# Nanobody substitutions against a BrnT family toxin

A binder at this site has to cover exposed hydrophobic side chains while accommodating the charged groups around them. The target, a BrnT family toxin from the Patescibacteria group, presents leucine, isoleucine and phenylalanine alongside glutamate, arginine and a lysine-rich helix. The binder is a nanobody (VHH). All structures and binding outcomes here are predictions, with no experimental measurements behind them.

Target sequence: MQGLPFDISKVEGFEWDKGNLGKNEVKHGVIKDESEQVFLNRPLWIFDDEVHSKSEKRYGALGRTNKGRKLTAFFTVRKNRIRIISIRDQSKKDKKIYQKKEVKQNEKN

Starting nanobody: DVQLQASGGGSVQAGGSLRLSCVASQNIYNAIQVGWYRQVPGSQRERVALIFLKKIEYAGSVEGRFTISRDNAKNSIYLQMNNLKPEDSAVYYCRADNNFAYWGQGTQVTVSS

In silico complex, binder last:
């Protein structure tokens, strides 16, 4: 299995609290269910976010919702849970990267 | 690339049980999700059971009758199917995901009344 930048075997779910619940809906029109769908649907391209990984390791993800909305998420893993920091529609640059991953997924069936 | 090999399908009368197995060519401990799907010809694949991270979900039509499990040491995913009904007849596919989804080749389940 192609490796992830963190140990997924210990991850138990998502962390939602007052600090991040609803924030991305207000800012970017992305609801909680869409945020979780990014991690359920494939392809899912996870990468290190070294620019923002100072005191806490941060990651980025390119993915899509069940209805095909392409999103870019930034997240951390706290206490074995995925915490979404921000999530919004993919930029042109991100869509181009993600399209290449979609081609590769189609080649795998 | 990961190869998944599904087995354990067959024919059984309604009310019977089957246990499906899916063996991966590489360890699957890093899979974000593993699951079982089924497909009747002419329809889209339907998710039957899913382990996402550590949470288990079932389609409503199989809840209470089917049990998904995984054994990372054996690189295997299982589906115990009890109290089978004719509407459970389908090709069953295992799936494991990291950045990409990897599918097994399928195993046929046929339930006769």
């Amino acid at each position: 299995m192609q490796g992830l930048p963190f140990d997924i075997s210990k991850v138990e779910g998502f962390e939602w609290d007052k600090g991040n619940l609803g924030k991305n809906e207000v800012k970017h029109g992305v609801i909680k269910d869409e945020s979780e769908q990014v991690f359920l649907n494939r392809p899912l391209w996870i990468f290190d976010d070294e620019v923002h990984s100072k005191s806490e390791k941060r990651y980025g993800a390119l993915g899509r919702t069940n209805k095909g909305r392409k999103l870019t998420a930034f997240f951390t893993v706290r206490k074995n849970r995925i915490r979404i920091i921000s999530i919004r529609d993919q930029s042109k640059k991100d869509k181009k990267i993600y399209q290449k991953k979609e081609v590769k997924q189609n080649e795998k069936n | 690339d990961v190869q998944l090999q599904a087995s354990g399908g067959g024919s059984v009368q309604a009310g019977g049980s089957l246990r499906l197995s899916c063996v991966a060519s590489q360890n699957i401990y890093n899979a974000i999700q593993v699951g079982w799907y089924r497909q009747v010809p002419g329809s889209q694949r339907e998710r039957v059971a899913l382990i996402f991270l550590k949470k288990i979900e079932y389609a409503g039509s199989v809840e209470g009758r089917f049990t998904i499990s995984r054994d990372n040491a054996k690189n295997s995913i299982y589906l115990q199917m009890n109290n089978l009904k004719p509407e459970d007849s389908a090709v069953y596919y295992c799936r494991a995901d990291n950045n990409f989804a990897y599918w097994g080749q399928g195993t046929q389940v046929t339930v006769s009344s």

Residues are numbered sequentially along each chain, not by an antibody scheme. Each variant is built on and compared with the template, meaning the best design so far.

## 1. Tyr102→His

The nanobody's Tyr102, in CDR3, lies against target Met1 and Lys108. Relative to the template, Tyr102→His seems to disfavor complex formation. The variant has no reliably modelled binding mode. Histidine's smaller, more polar ring may be a poorer partner for methionine and the aliphatic stretch of lysine.

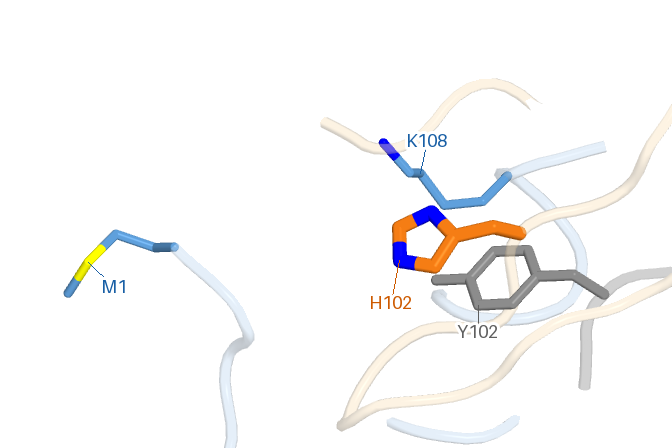
Tyr102→His with target Met1 and Lys108; in the close-ups, the old side chain is gray, the new one orange and the target's residues blue. In every panel, a dashed line is a polar contact in that particular model; the text counts only contacts that most of the models share.

## 2. Asn30→Arg

Asn30, in CDR1, rests on Ile8 in a target helix. According to the prediction, the Asn30→Arg variant binds worse than the template. Its placement is uncertain, but a long, charged side chain plausibly fits poorly beside this hydrophobic residue.

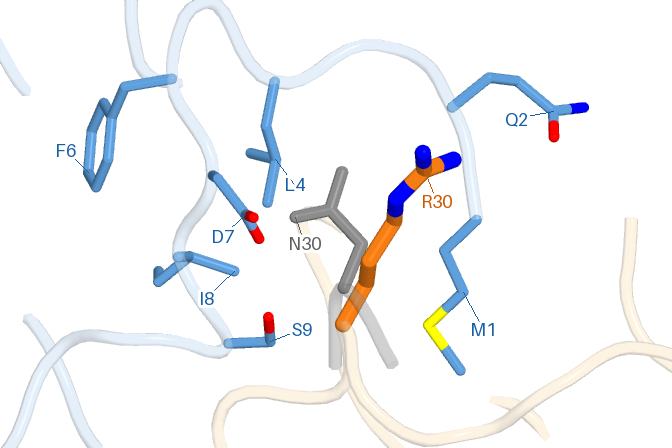
Asn30→Arg with the target's N-terminal segment, including Met1, Leu4, Ile8 and Ser9.

## 3. Asn27→Tyr

Asn27, also in CDR1, only grazes target Met1. Binding of the Asn27→Tyr variant is predicted to be weaker than that of the template. No dependable pose emerges, and so marginal an original contact does not explain the loss.

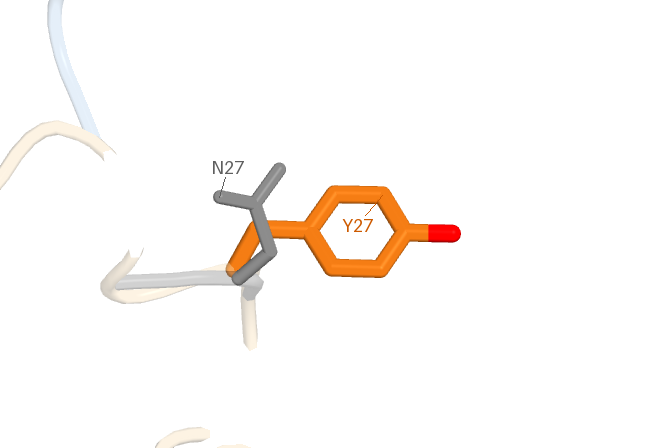
Asn27→Tyr laid onto the template's pose, with no target residue near enough to draw.

## 4. Lys54→Glu

Lys54, in CDR2, lies against Glu12 in a target loop. With the template as the baseline, Lys54→Glu sharply lowers predicted affinity. The complex cannot be modelled with confidence. Charge reversal is the likely cause, since it would put a carboxylate next to the target's own.

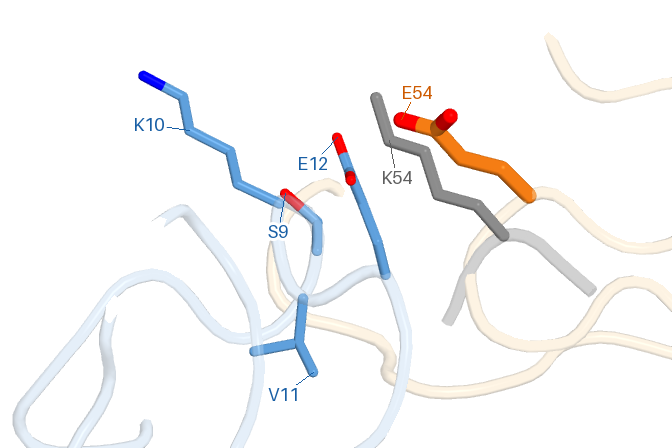
Lys54→Glu with target Ser9, Lys10, Val11 and Glu12.

## 5. Tyr29→Ser and Phe100→Glu

Tyr29, in CDR1, contacts target Ser9, while Phe100, in CDR3, lies along target Lys101, Lys104, Gln105 and Lys108. Per the model, Tyr29→Ser with Phe100→Glu probably boosts affinity, and this variant becomes the template.

Ser29 only brushes target Ile8 and Ser9. Glu100 forms a salt bridge with target Lys108, which the nanobody's Asp1 gives up. Elsewhere, Gln33 reaches target Arg42, Leu50 reaches Leu40, Leu53 trades Gly13 for Phe14, and Asn98 leaves Met1. An acid suits a lysine-rich helix, and serine may relieve crowding in CDR1, but this variant cannot separate the effects.

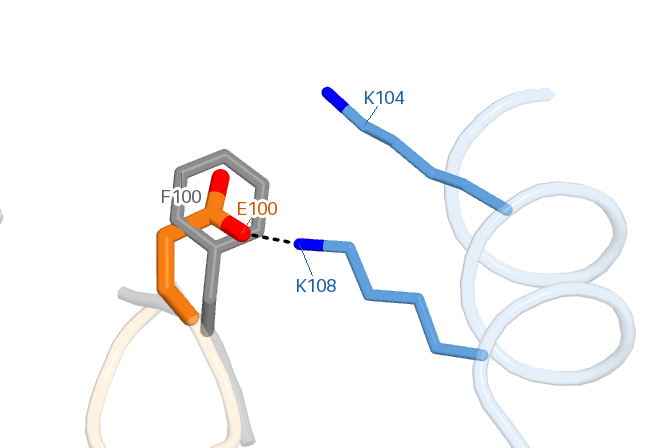
Phe100→Glu with target Lys104 and Lys108, the old nanobody laid onto the new pose.

## 6. Leu53→Ala and Asp97→Pro

Leu53, in CDR2, sits among target Ile8, Val11 and Phe14, and Asp97, in CDR3, forms a salt bridge with target Arg42. Relative to the template, Leu53→Ala with Asp97→Pro seems to strongly disfavor complex formation. The model finds no convincing arrangement. Alanine would cover less of the hydrophobic patch, while proline removes the charge and constrains the backbone. Either or both could be responsible.

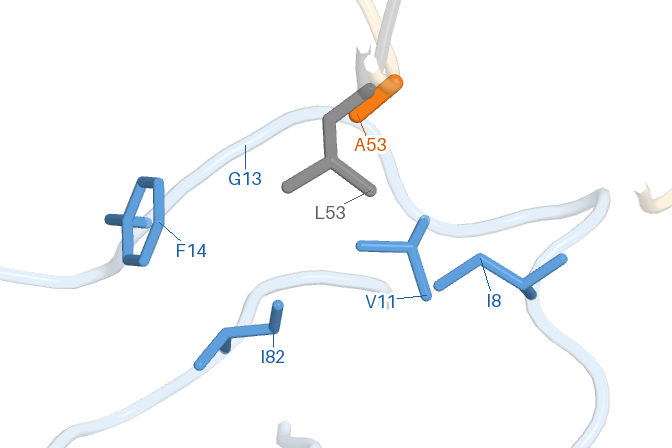
Leu53→Ala laid onto the template's pose, with target Ile8, Val11, Gly13, Phe14 and Ile82.

## 7. Asp97→Tyr

Here Asp97, the salt-bridge partner of target Arg42, is replaced alone. According to the prediction, the Asp97→Tyr variant binds far worse than the template.

Tyr97 lies against target Leu44 and hydrogen-bonds to its backbone, but the salt bridge is gone. Gln33 loses both its contact with target Arg42 and its hydrogen bond to the Leu40 backbone, and Leu53 leaves target Phe14. The new contacts apparently cannot make up for the ion pair and the interactions around it.

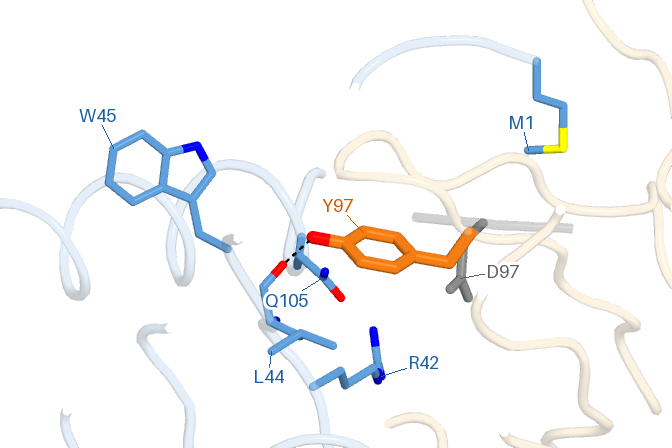
Asp97→Tyr with target residues including Arg42, Leu44 and Trp45.

## 8. Ile32→Tyr

Ile32, in CDR1, nestles against target Leu4, Ile8 and Leu44. Predicted binding of the Ile32→Tyr variant is much weaker than that of the template. Its pose is unresolved. A large ring with a polar hydroxyl probably does not fit this aliphatic cluster.

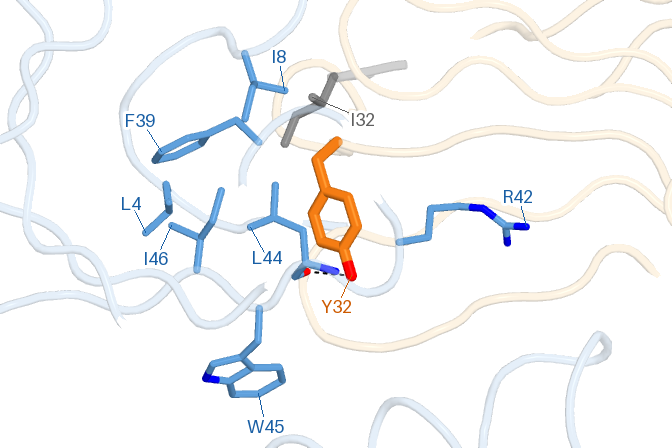
Ile32→Tyr with target residues including Leu4, Ile8, Phe39 and Leu44.

## 9. Ile32→Leu and Phe52→Leu

Ile32 contacts target Leu4, Ile8 and Leu44, and Phe52, in CDR2, lies against target Phe14, Phe39 and Leu40. With the template as the baseline, Ile32→Leu with Phe52→Leu greatly lowers predicted affinity.

No trustworthy complex results, although both positions stay hydrophobic, which suggests that shape matters. Leucine branches differently from isoleucine and lacks phenylalanine's flat aromatic face. The loss cannot be assigned to either substitution alone.

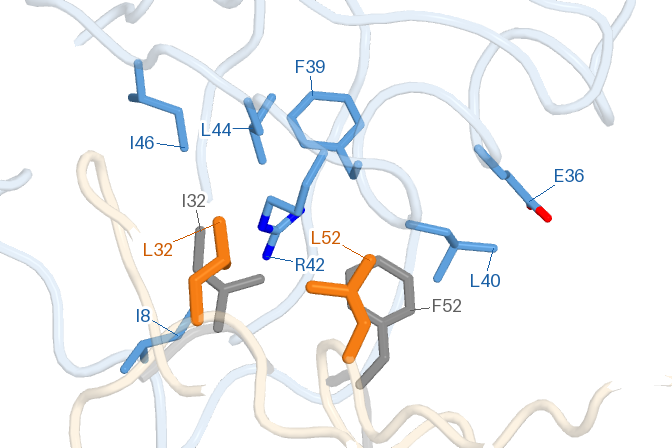
Ile32→Leu and Phe52→Leu with target residues including Ile8, Phe39, Leu40 and Leu44.

## 10. Glu57→Tyr

Glu57, in CDR2, rests against target Leu40. Per the model, Glu57→Tyr probably raises affinity, so it joins Ser29 and Glu100 in the template.

Tyr57 contacts the same leucine. The nanobody's Leu50 loses its hold on Leu40, and Leu53 regains target Gly13. The gain likely comes from covering a hydrophobic side chain with an aromatic ring instead of a carboxylate, which is costly to remove from water.

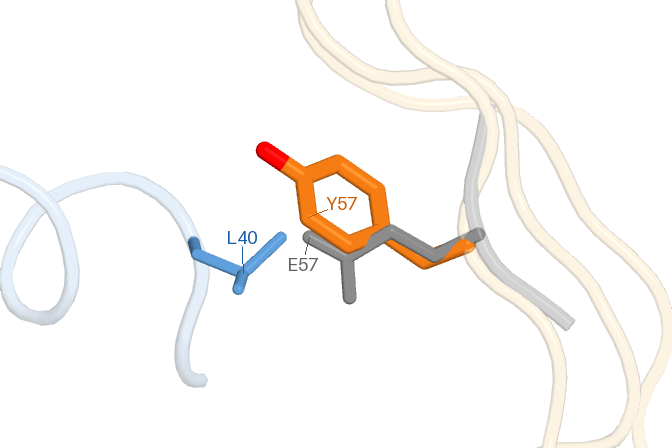
Glu57→Tyr with target Leu40.

## 11. Ile32→Val

In the current template, Ile32 touches target Leu4 and Ile8. Relative to that template, Ile32→Val seems to leave complex formation essentially unaffected, and isoleucine stays.

Val32 keeps Ile8 but no longer reaches Leu4. Valine shares isoleucine's β-branching, so the position may tolerate a smaller residue of similar shape more readily than added bulk.

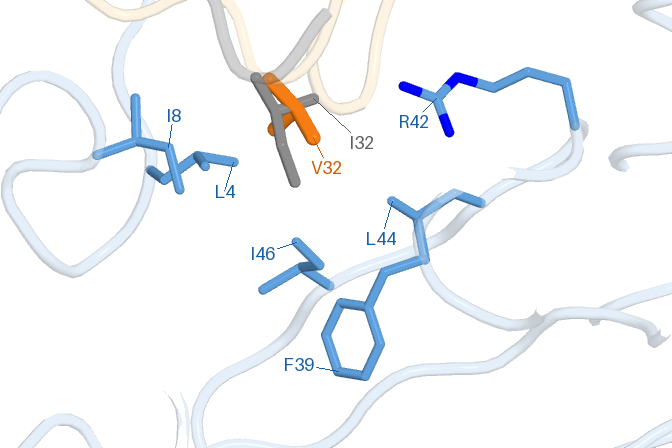
Ile32→Val with target residues including Leu4, Ile8 and Leu44.

## 12. Asp97→Glu

Asp97 lies against target Arg42 and pairs with its charge. According to the prediction, the Asp97→Glu variant binds much worse than the template.

Glu97 still touches Arg42 but forms no salt bridge. The nanobody's Arg95 now contacts that arginine, and Ile32 shifts from target Leu4 to Leu44. The extra methylene probably misplaces the carboxylate. Every variant that replaces Asp97 fares far worse, suggesting that both its charge and its length matter.

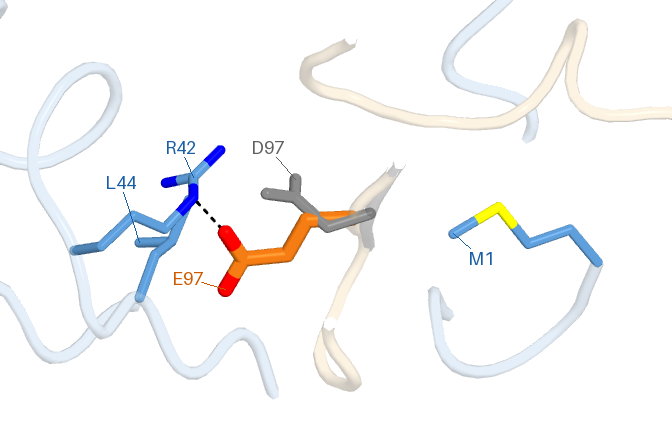
Asp97→Glu with target Met1, Arg42 and Leu44.

## 13. Ile28→Thr and Ser29→Asp

In CDR1, Ile28 contacts target Met1, and Ser29 skims target Ile8 and Ser9. With Ile28→Thr and Ser29→Asp together, predicted binding is on par with the template's, and neither is kept.

Thr28 has no lasting contact with the target, while Asp29 settles against Ser9. These positions may contribute little, or a loss at one may offset a gain at the other.

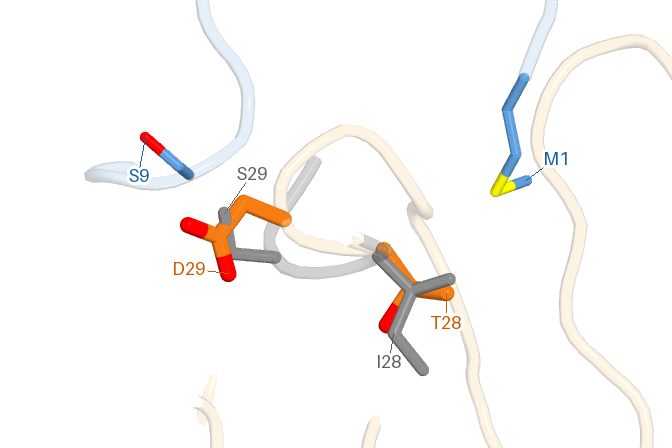
Ile28→Thr and Ser29→Asp with target Met1 and Ser9.

## 14. Arg95→Glu

Arg95, in CDR3, sits near the like charge of target Arg42. With the template as the baseline, Arg95→Glu lowers predicted affinity.

Glu95 makes no persistent target contact, so removing the apparent repulsion yields no new ion pair. Leu50 regains target Leu40, but Gln33 exchanges its hydrogen bond to the Leu40 backbone for one to Arg42. Arg95 may help organize its neighbors, though the contacts do not settle this.

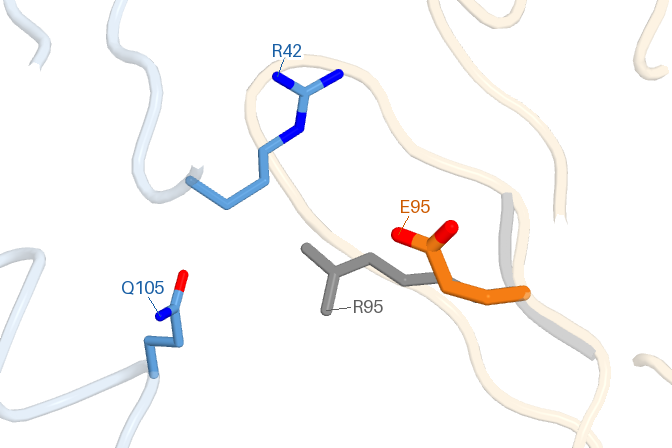
Arg95→Glu with target Arg42 and Gln105.

## 15. Glu100→Phe

In the current template's pose, Glu100 makes only glancing contact with target Met1. Per the model, restoring the original residue with Glu100→Phe probably does not alter affinity, and glutamate stays.

Phe100 lies against target Gln2, Trp45 and Lys108, and the nanobody's Trp103 reaches target Asn109. The position appears to accept either an acid or an aromatic ring. This hints that Tyr29→Ser mattered in variant 5, although the template has since changed.

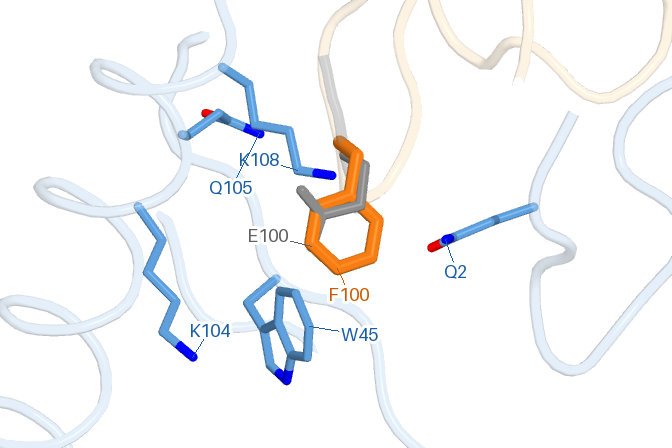
Glu100→Phe with target Gln2, Trp45, Lys104, Gln105 and Lys108.

## 16. Leu50→Phe

Leu50, in CDR2, is only just in contact with target Leu40. Relative to the template, Leu50→Phe seems to favor complex formation, and it is carried forward.

Phe50 also touches Leu40 only lightly, but the nanobody's framework residue Arg47 gains a hydrogen bond to the Leu40 backbone. The benefit may be indirect, with the larger ring helping to position its neighbors.

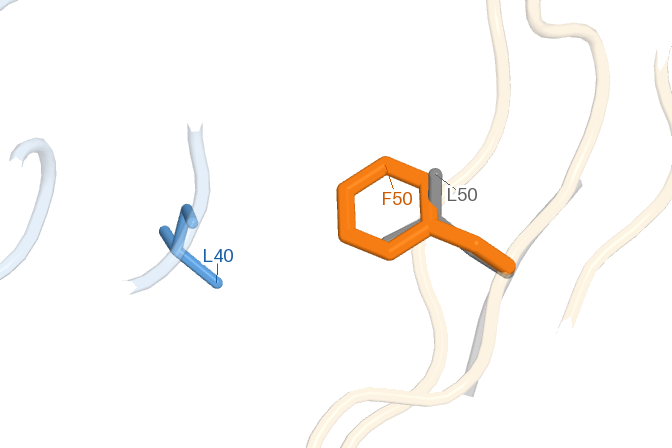
Leu50→Phe with target Leu40.

## The resulting design

The best design overall is variant 16, which carries Tyr29→Ser, Leu50→Phe, Glu57→Tyr and Phe100→Glu. It is predicted to bind far better than the starting nanobody, and its interface is modelled with confidence. In this pose, Glu100 forms a salt bridge with target Lys104.

Final nanobody: DVQLQASGGGSVQAGGSLRLSCVASQNISNAIQVGWYRQVPGSQRERVAFIFLKKIYYAGSVEGRFTISRDNAKNSIYLQMNNLKPEDSAVYYCRADNNEAYWGQGTQVTVSS

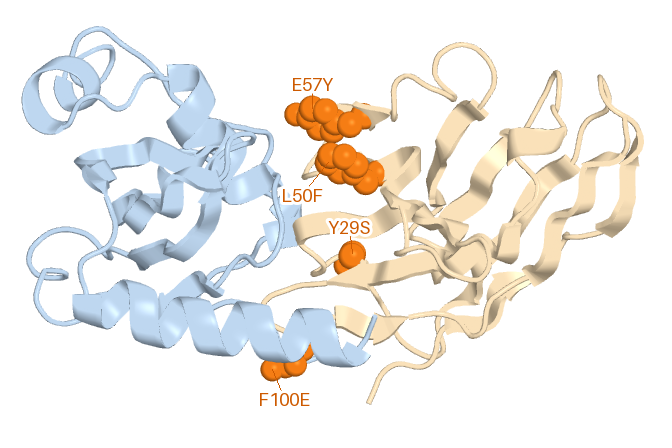
The final complex, with the target pale blue, the nanobody pale orange and the side chains that differ from the start as orange spheres.

## What this target wants from a binder

The predictions favor closely fitted hydrophobic side chains over the target's Leu4, Ile8, Val11, Phe14, Phe39 and Leu40. On the nanobody, that means isoleucine or valine at 32, with Phe52 and Leu53 retained, although those two were only changed in pairs with other residues. Aromatic rings at 50 and 57 are favored near target Leu40, whose backbone also hydrogen-bonds to the nanobody's Gln33 and Arg47.

Among the charged positions, the predictions favor aspartate specifically at 97 for target Arg42, lysine at 54 beside target Glu12, and arginine at 95 despite the nearby like charge. Tyr102 is preferred over histidine against target Met1. Positions 28, 29 and 100 appear more permissive.

The changes to avoid, on these predictions, are replacing Asp97, reversing the charge at 54 or 95, and placing tyrosine at 27 or 32 or arginine at 30.